The target is a Rieske 2Fe-2S domain-containing protein from a SAR202 cluster bacterium.

Target sequence: MADEFIRVANEADLPPGEVMRAEAHGNELCLANIDGTVYVISNECPHASWPLDSGYLDGEEIVCPGHNMAFNIPNYVKVSPYDPGMKLYPVKVEDGGIWVGEG

Starting minibinder: GKEEAKKLLLEILEDNIKKGISKEKVDKLADEIVEEMIEEQKEYMYKKGNMISTGDLGRIIREKGLTVSPDKNKKLHELNIELYEIVQ

Modelled complex:
């Protein structure tokens, strides 16, 4: 089955090093452009549920505004035994847009 | 306050001067940008009760024809905190 991809943003609005908020498939998401590669994660900070899009990227890590904790996006390490881990949503960049699947 | 927000913004924009945009033009645009950022934070505070995205700050800057390099990301976050404090 093919994922249902929805266009959530313009590629030009997310240059390398930036994060932004989007919504797809009933989820609030954080889009992160790490060195030209776009990642899509839940917008909820794994530690304390702060919105991640209000933070910033330091290399591969997103720094949460709540407690300044850093989370590696491609190489996530759980912050507690109860942490379900970081879900990376399917993403593609085409036609000048960022498209997100259900996963 | 607004003075500190502009100071942070001018530090974020410093590379634009090195690229040849006049210091006077950057200073004038920074005043406009701070006002737009405050208004956007105000609207979002009313709707959601939270900080706007750091990407929103980048977008507002780019709409004025200026650029932000990734090495300014932490300072963008500091500016975002300052804007949030102004509005709440």
């Amino acid at each position: 089955m093919a994922d249902e991809f929805i266009r959530v943003a313009n590629e030009a609005d997310l240059p390398p090093g930036e994060v932004m908020r989007a919504e797809a498939h009933g989820n609030e998401l954080c889009l992160a452009n790490i060195d030209g590669t776009v990642y899509v994660i839940s917008n909820e900070c794994p530690h304390a549920s702060w919105p991640l899009d209000s933070g910033y990227l330091d290399g591969e890590e997103i720094v949460c505004p709540g407690h300044n904790m850093a989370f590696n996006i491609p190489n996530y390490v759980k912050v507690s035994p109860y942490d379900p881990g970081m879900k990376l949503y399917p993403v593609k960049v085409e036609d000048g847009g960022i498209w997100v699947g259900e996963g | 306050g607004k003075e500190e927000a502009k100071k942070l913004l001018l530090e974020i924009l410093e590379d634009n001067i090195k690229k040849g945009i006049s210091k006077e033009k950057v200073d004038k645009l920074a005043d406009e940008i701070v006002e737009e950022m405050i208004e956007e934070q105000k609207e979002y505070m009313y709707k959601k009760g939270n900080m706007i995205s750091t990407g929103d700050l980048g977008r507002i800057i780019r709409e004025k024809g200026l650029t932000v390099s990734p090495d300014k990301n932490k300072k963008l976050h500091e500016l975002n905190i300052e804007l949030y404090e102004i509005v709440q």

No binding was measured; every structure and outcome below is a computed prediction.

## Step 1: G55L and N73R

Binder G55, in helix 3, makes a backbone-to-backbone hydrogen bond with target V19. Binder N73, in helix 4, hydrogen-bonds to the backbone of target G17 and L57 and rests against Y56. Per the model, the two replacements probably lower affinity. The variant cannot be placed reliably, and either larger side chain might crowd the target backbone. The starting design remains the parent sequence, the best so far.

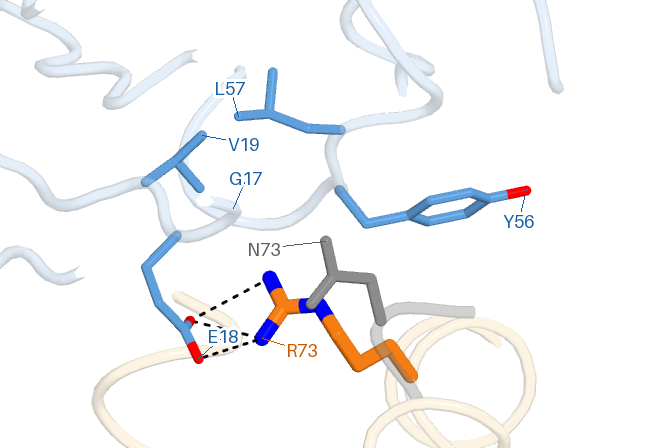
N73R near target G17, E18, V19, Y56 and L57, with the old side chain gray, the new one orange and target residues blue. Throughout, dashed lines are the polar contacts of just the one model drawn; the discussion ignores those that don't recur across predictions.

## Step 2: Y44F

Binder Y44, in helix 2, lies against target R21 and hydrogen-bonds to it. The modeled complex suggests that Y44F leaves binding about the same. F44 keeps the packing without the hydrogen bond, so the hydroxyl seems to add little. The parent sequence stays.

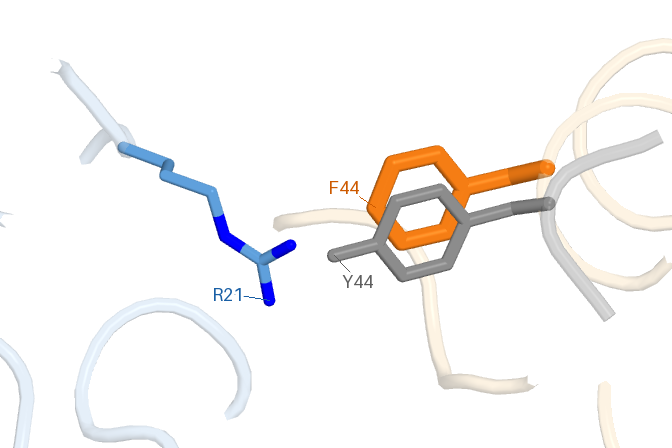
Y44F beside target R21.

## Step 3: M51I and E82L

Binder loop residue M51 touches target S54 and hydrogen-bonds to it through its own backbone. Binder E82, in helix 4, has no consistent contact. For this variant, predicted affinity roughly matches the parent sequence. Its pose is uncertain, so this is weak evidence that the replacements are tolerated. Neither is kept.

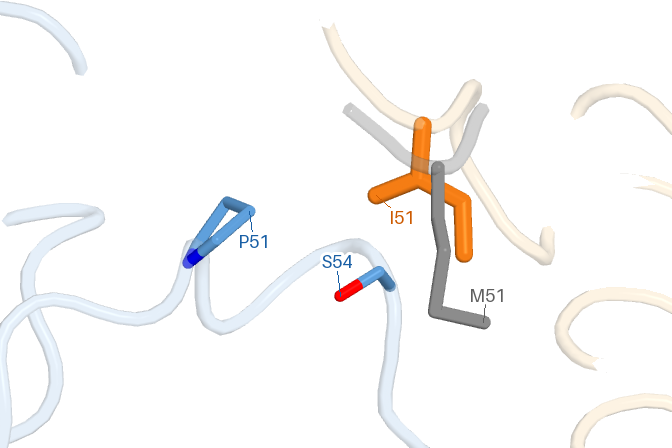
M51I near target P51 and S54.

## Step 4: I52Q and R62H

Binder loop residue I52 only grazes target R21 and S54. Binder R62, in helix 3, lies against target P15 and forms a salt bridge with E18. Given both replacements, the model expects diminished binding. No dependable pose emerges. A shorter, mostly neutral histidine may be unable to maintain the salt bridge, though I52Q could also contribute. Both are dropped.

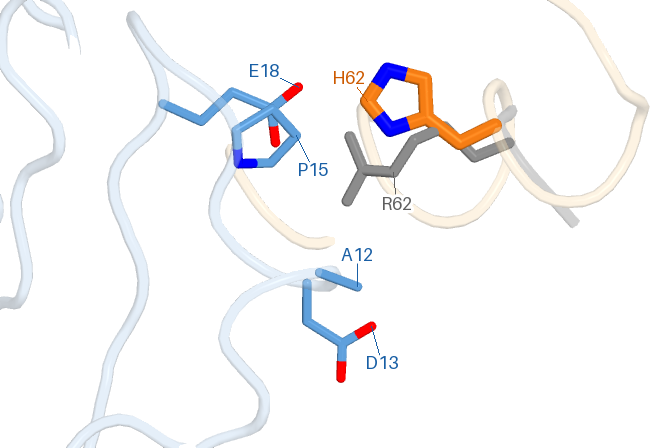
R62H near target A12, D13, P15 and E18.

## Step 5: N73R

Binder N73 bonds to the backbone of target G17 and L57, next to Y56. Per the model, N73R alone probably lowers affinity. The pose is unresolved, but a compact amide plausibly fits these backbone groups better than a long, charged side chain. This replacement could account for step 1 without any harm from G55L. N73 stays.

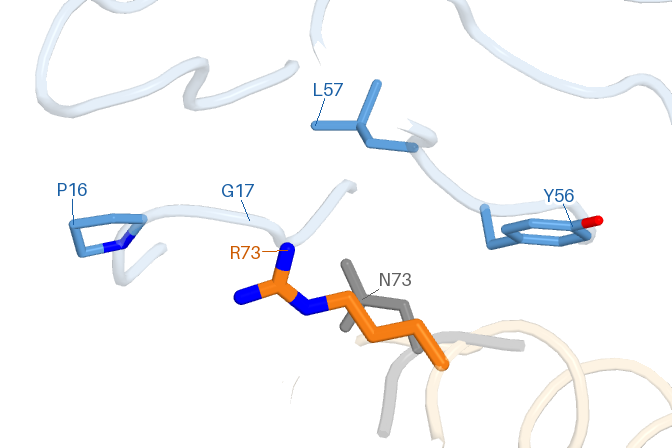
N73R near target P16, G17, Y56 and L57.

## Step 6: L8V and G58F

Binder L8, in helix 1, has no lasting target contact, and binder G58, in helix 3, just brushes target E18. The modeled complex suggests that the pair makes little difference to binding. With the placement uncertain, it is unclear whether the new ring finds a partner. Neither replacement is carried forward.

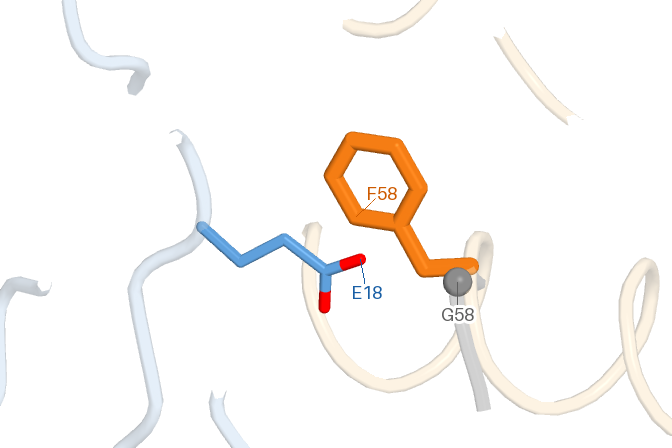
G58F beside target E18.

## Step 7: D56P and K74E

Binder D56, in helix 3, forms a salt bridge with target R21, while binder K74, in helix 4, leans on target Y56. Predicted affinity for the variant decreases relative to the parent sequence. There is no reliable pose to inspect. Proline removes a charge partner for R21 and may strain the helix, while K74E reverses a charge, and their effects cannot be separated. Both are discarded.

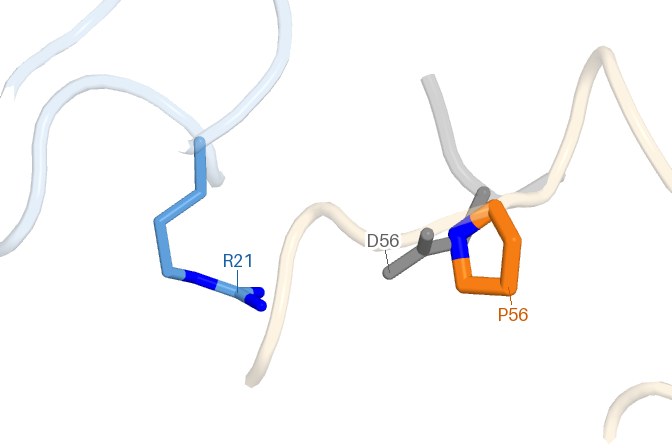
D56P near target R21, with the variant laid onto the earlier design's pose.

## Step 8: Y44R and P70A

Binder Y44 packs and hydrogen-bonds with target R21, and binder loop residue P70 lightly touches target P16 and G17. Given these replacements, the model expects greatly improved binding, and the variant becomes the parent sequence.

R44 forms a salt bridge with target D53, despite sitting near the like-charged R21. A70 only skims P16. Elsewhere, binder K48 now pairs with target E28 while also approaching R21, and binder M51 reaches target P65. Binder T54 loses its hydrogen bonds to the backbone of target D53 and G55, and binder H77 loses its bond to target S54. The salt bridge to D53 is a plausible source of the gain, but P70A and the rearrangement may share the credit.

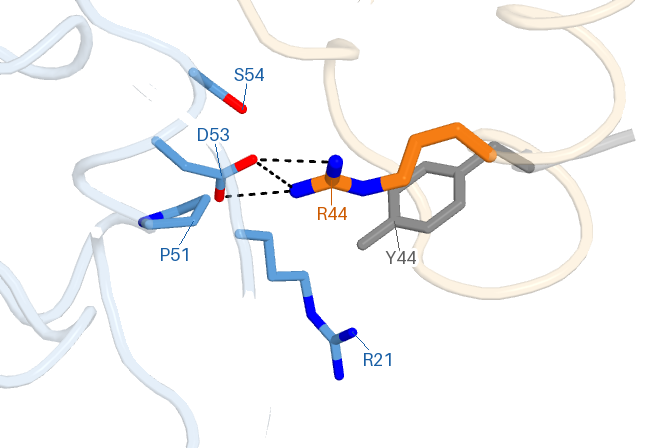
Y44R among target R21, P51, D53 and S54.

## Step 9: M51I and I81L

Binder M51 now touches target P65 as well as S54, while binder I81, in helix 4, has no regular contact. Per the model, the pair probably lowers affinity sharply. The variant has no settled pose. Branched isoleucine may fit this surface less well than flexible methionine, a cost perhaps hidden in the weaker parent sequence of step 3, but I81L is not ruled out. Neither is kept.

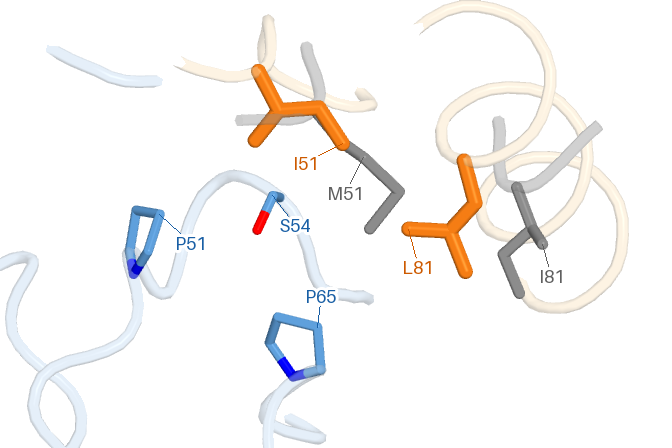
M51I and I81L, shown with target P51, S54 and P65.

## Step 10: R44F

Binder R44 pairs with target D53, close to R21. The modeled complex suggests that R44F loosens binding greatly, and the binder can no longer be placed with confidence. Phenylalanine was an adequate substitute for tyrosine in step 2, but it cannot form arginine's salt bridge. Because A70 is still present, this supports a major role for R44 in step 8. R44 stays.

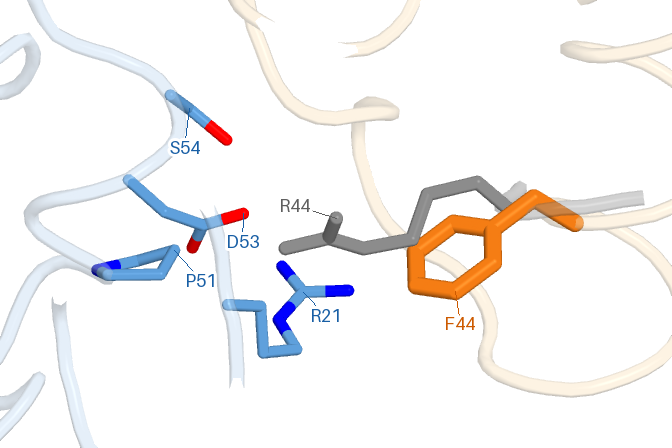
R44F among target R21, P51, D53 and S54.

## Step 11: M51I and H77T

Binder M51 contacts target S54 and P65, and binder H77, in helix 4, rests on target G55 and Y56. The variant's predicted affinity falls far below that of the parent sequence. Its pose is unreliable. Threonine offers less surface than the histidine ring and is less favorable in a helix, but M51I could equally be responsible. Both are dropped.

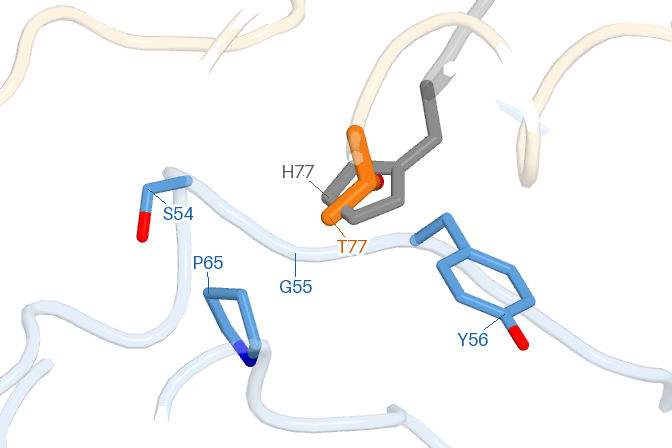
H77T near target S54, G55, Y56 and P65.

## Step 12: N73R

In the current parent sequence, binder N73 hydrogen-bonds to the backbone of target L57. Given N73R, the model expects greatly diminished binding. No trustworthy pose results. As in step 5, arginine seems a poor substitute for a short backbone-binding amide, and N73 stays.

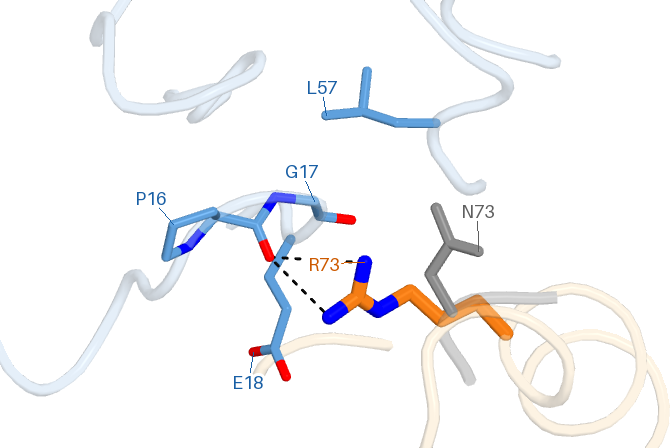
N73R near target P16, G17, E18 and L57.

## Step 13: G58H and N73R

Binder G58 makes only glancing contact with target E18, and binder N73 bonds to the L57 backbone. Per the model, replacing both probably lowers affinity by a large margin.

H58 lies against target E18, and R73 against G17 and Y56, without the bond to L57. Binder R44 trades its salt bridge with target D53 for packing against R21. Binder S53 and T54 let go of target V19, while binder I52 and S53 gain hydrogen bonds to target S54 and D53, respectively. The new contacts apparently do not repay those lost, and neither replacement is kept.

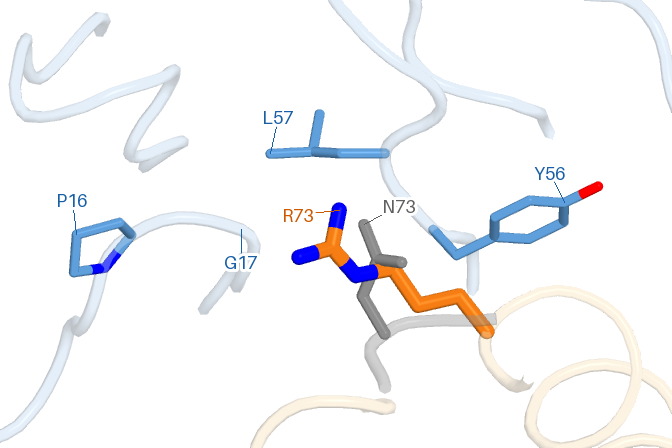
N73R near target P16, G17, Y56 and L57.

## Step 14: M51I and N73R

Binder M51 sits against target S54 and P65, and binder N73 holds the L57 backbone. The modeled complex suggests that the combination loosens binding greatly. The pose is indeterminate. N73R alone already carries a large predicted penalty, so little is learned about M51I. The parent sequence is unchanged.

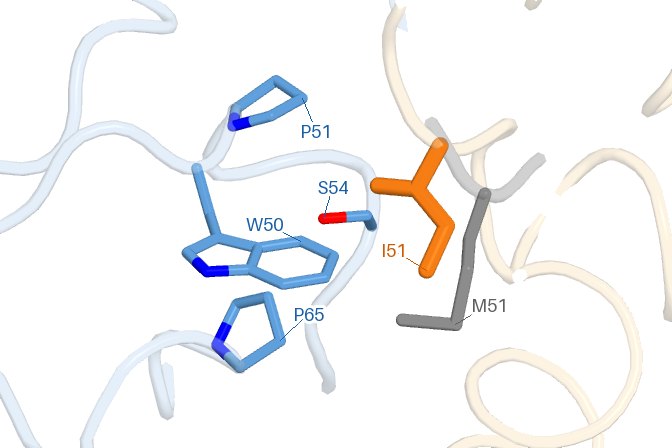
M51I near target W50, P51, S54 and P65.

## Step 15: K48D

Binder loop residue K48 forms a salt bridge with target E28 but also lies near the positive R21. With K48D, predicted affinity increases, and the variant becomes the parent sequence. D48 gives up the salt bridge and sits near the like-charged E28, and binder M51 loses contact with target P65. These contacts do not readily explain the gain. One possibility is that removing a positive charge near target R21 matters more, since binder R44 is already close by.

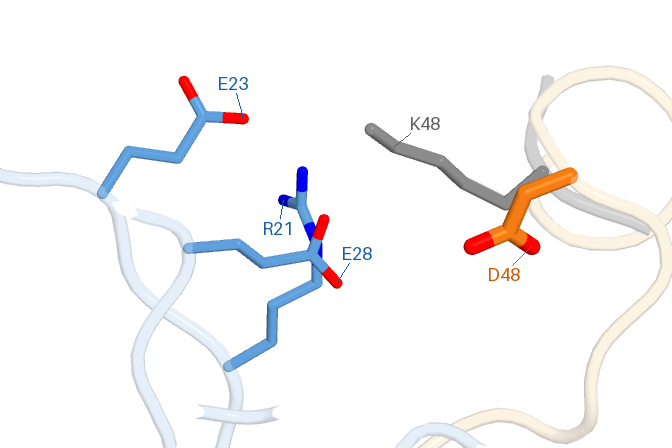
K48D near target R21, E23 and E28.

## Step 16: N73R

Binder N73 now bonds to the backbone of both target G17 and L57, and lies against G17. Given N73R, the model expects much weaker binding. R73 instead bonds to the target P16 backbone and rests on E18, forming a salt bridge with it. Binder K74 loses contact with target Y56, binder H77 with target G55, and binder D48 leaves the vicinity of E28. The new salt bridge seems not to compensate for a less snugly seated helix 4. N73 stays.

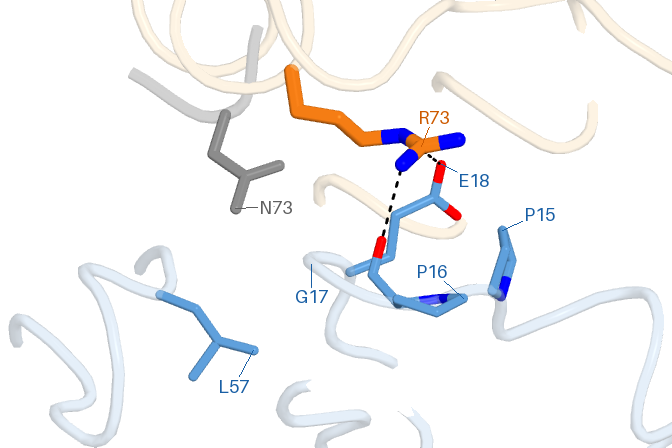
N73R near target P15, P16, G17, E18 and L57.

## Step 17: G55A and A70K

Binder G55 pairs backbone to backbone with target V19, and binder A70 is in faint contact with target P16 and G17. Per the model, the replacements probably boost affinity, and both enter the parent sequence.

A55 keeps the backbone bond and adds packing against target M20. K70 has no consistent contact, and binder S53 no longer packs against V19. A methyl group that fills a small gap and favors the helix is the likelier explanation, although G55A is not tested alone.

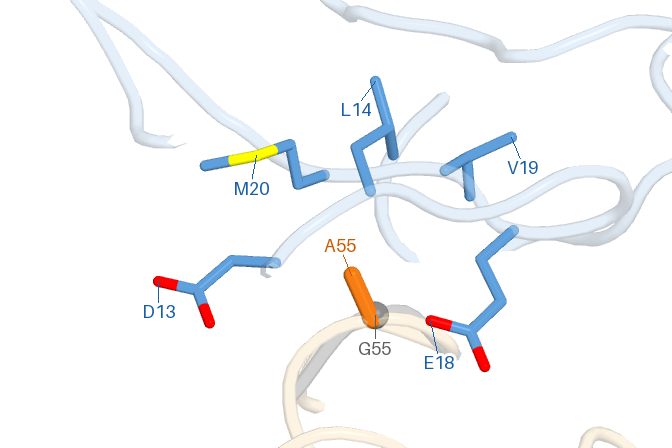
G55A near target D13, L14, E18, V19 and M20.

## Step 18: R44Q and T54V

Binder R44 pairs with target D53 near R21, and binder T54, in helix 3, hydrogen-bonds to the target V19 backbone. The modeled complex suggests that these replacements loosen binding greatly. The variant cannot be positioned reliably. Glutamine lacks the charge for the salt bridge and valine lacks threonine's hydroxyl, so either could be costly. Both are discarded.

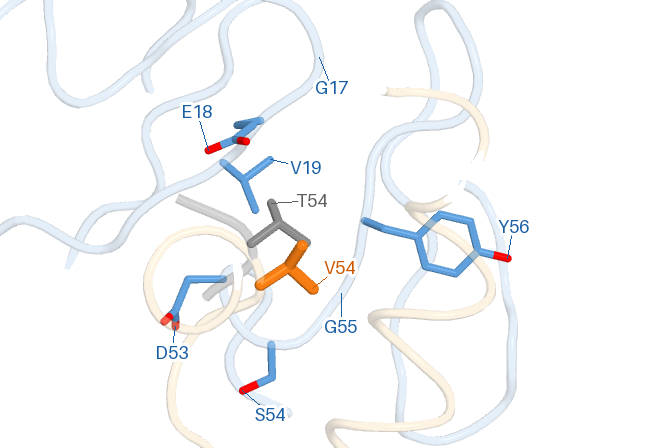
T54V near target G17, E18, V19, D53, S54, G55 and Y56.

## Step 19: S53A and T54S

Binder loop residue S53 touches target D53, and both it and binder T54 hydrogen-bond to the target V19 backbone. The variant's predicted affinity drops far below that of the parent sequence.

A53 still touches D53 but loses the bond to V19, whereas S54 on the binder keeps its bond. Binder K70 gains a salt bridge with target D35, while binder N73 and H77 lose packing against target G17 and G55, respectively. The missing hydroxyl at position 53 is a plausible cause, though the methyl lost at position 54 may also matter. Neither replacement is kept.

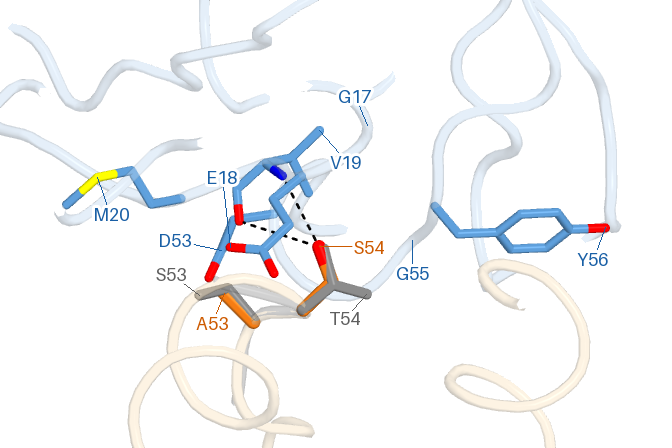
S53A and T54S near target G17, E18, V19, M20, D53, G55 and Y56.

## The resulting design

The best design comes from step 17 and carries Y44R, K48D, G55A and P70K, the last by way of alanine. Its predicted binding is far better than that of the start, and its interface is modeled with confidence.

Final sequence: GKEEAKKLLLEILEDNIKKGISKEKVDKLADEIVEEMIEEQKERMYKDGNMISTADLGRIIREKGLTVSKDKNKKLHELNIELYEIVQ

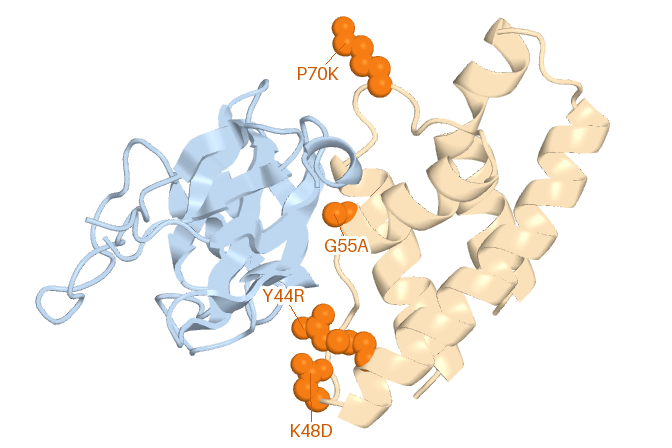
The whole final complex, with the target pale blue, the binder pale orange and side chains that differ from the start as orange spheres.

## What this target wants

The predictions favor small residues that hydrogen-bond to the target's exposed backbone. Binder S53, T54 and A55 all engage target V19, with hydroxyl-bearing side chains at 53 and 54 and a methyl at 55 that reaches M20. At binder position 73, they favor a compact asparagine against target G17.

Around these bonds, the predictions favor arginine at binder position 44 to pair with target D53, and aspartate over lysine at 48. Binder R62 pairs with target E18 and covers P15. Binder N50 and M51 meet target P51 and S54, while binder K74 and H77 rest on target Y56. The individual contributions of these last five binder residues are untested.

The clearest things to avoid are arginine at binder position 73, which lowers predicted binding in every background tried, and phenylalanine in place of R44. Changing M51 to isoleucine or removing the hydroxyls at 53 and 54 also looks risky, though that evidence comes only from paired replacements. An added salt bridge is no guarantee of better predicted binding, especially when it comes at the expense of backbone hydrogen bonds and close packing.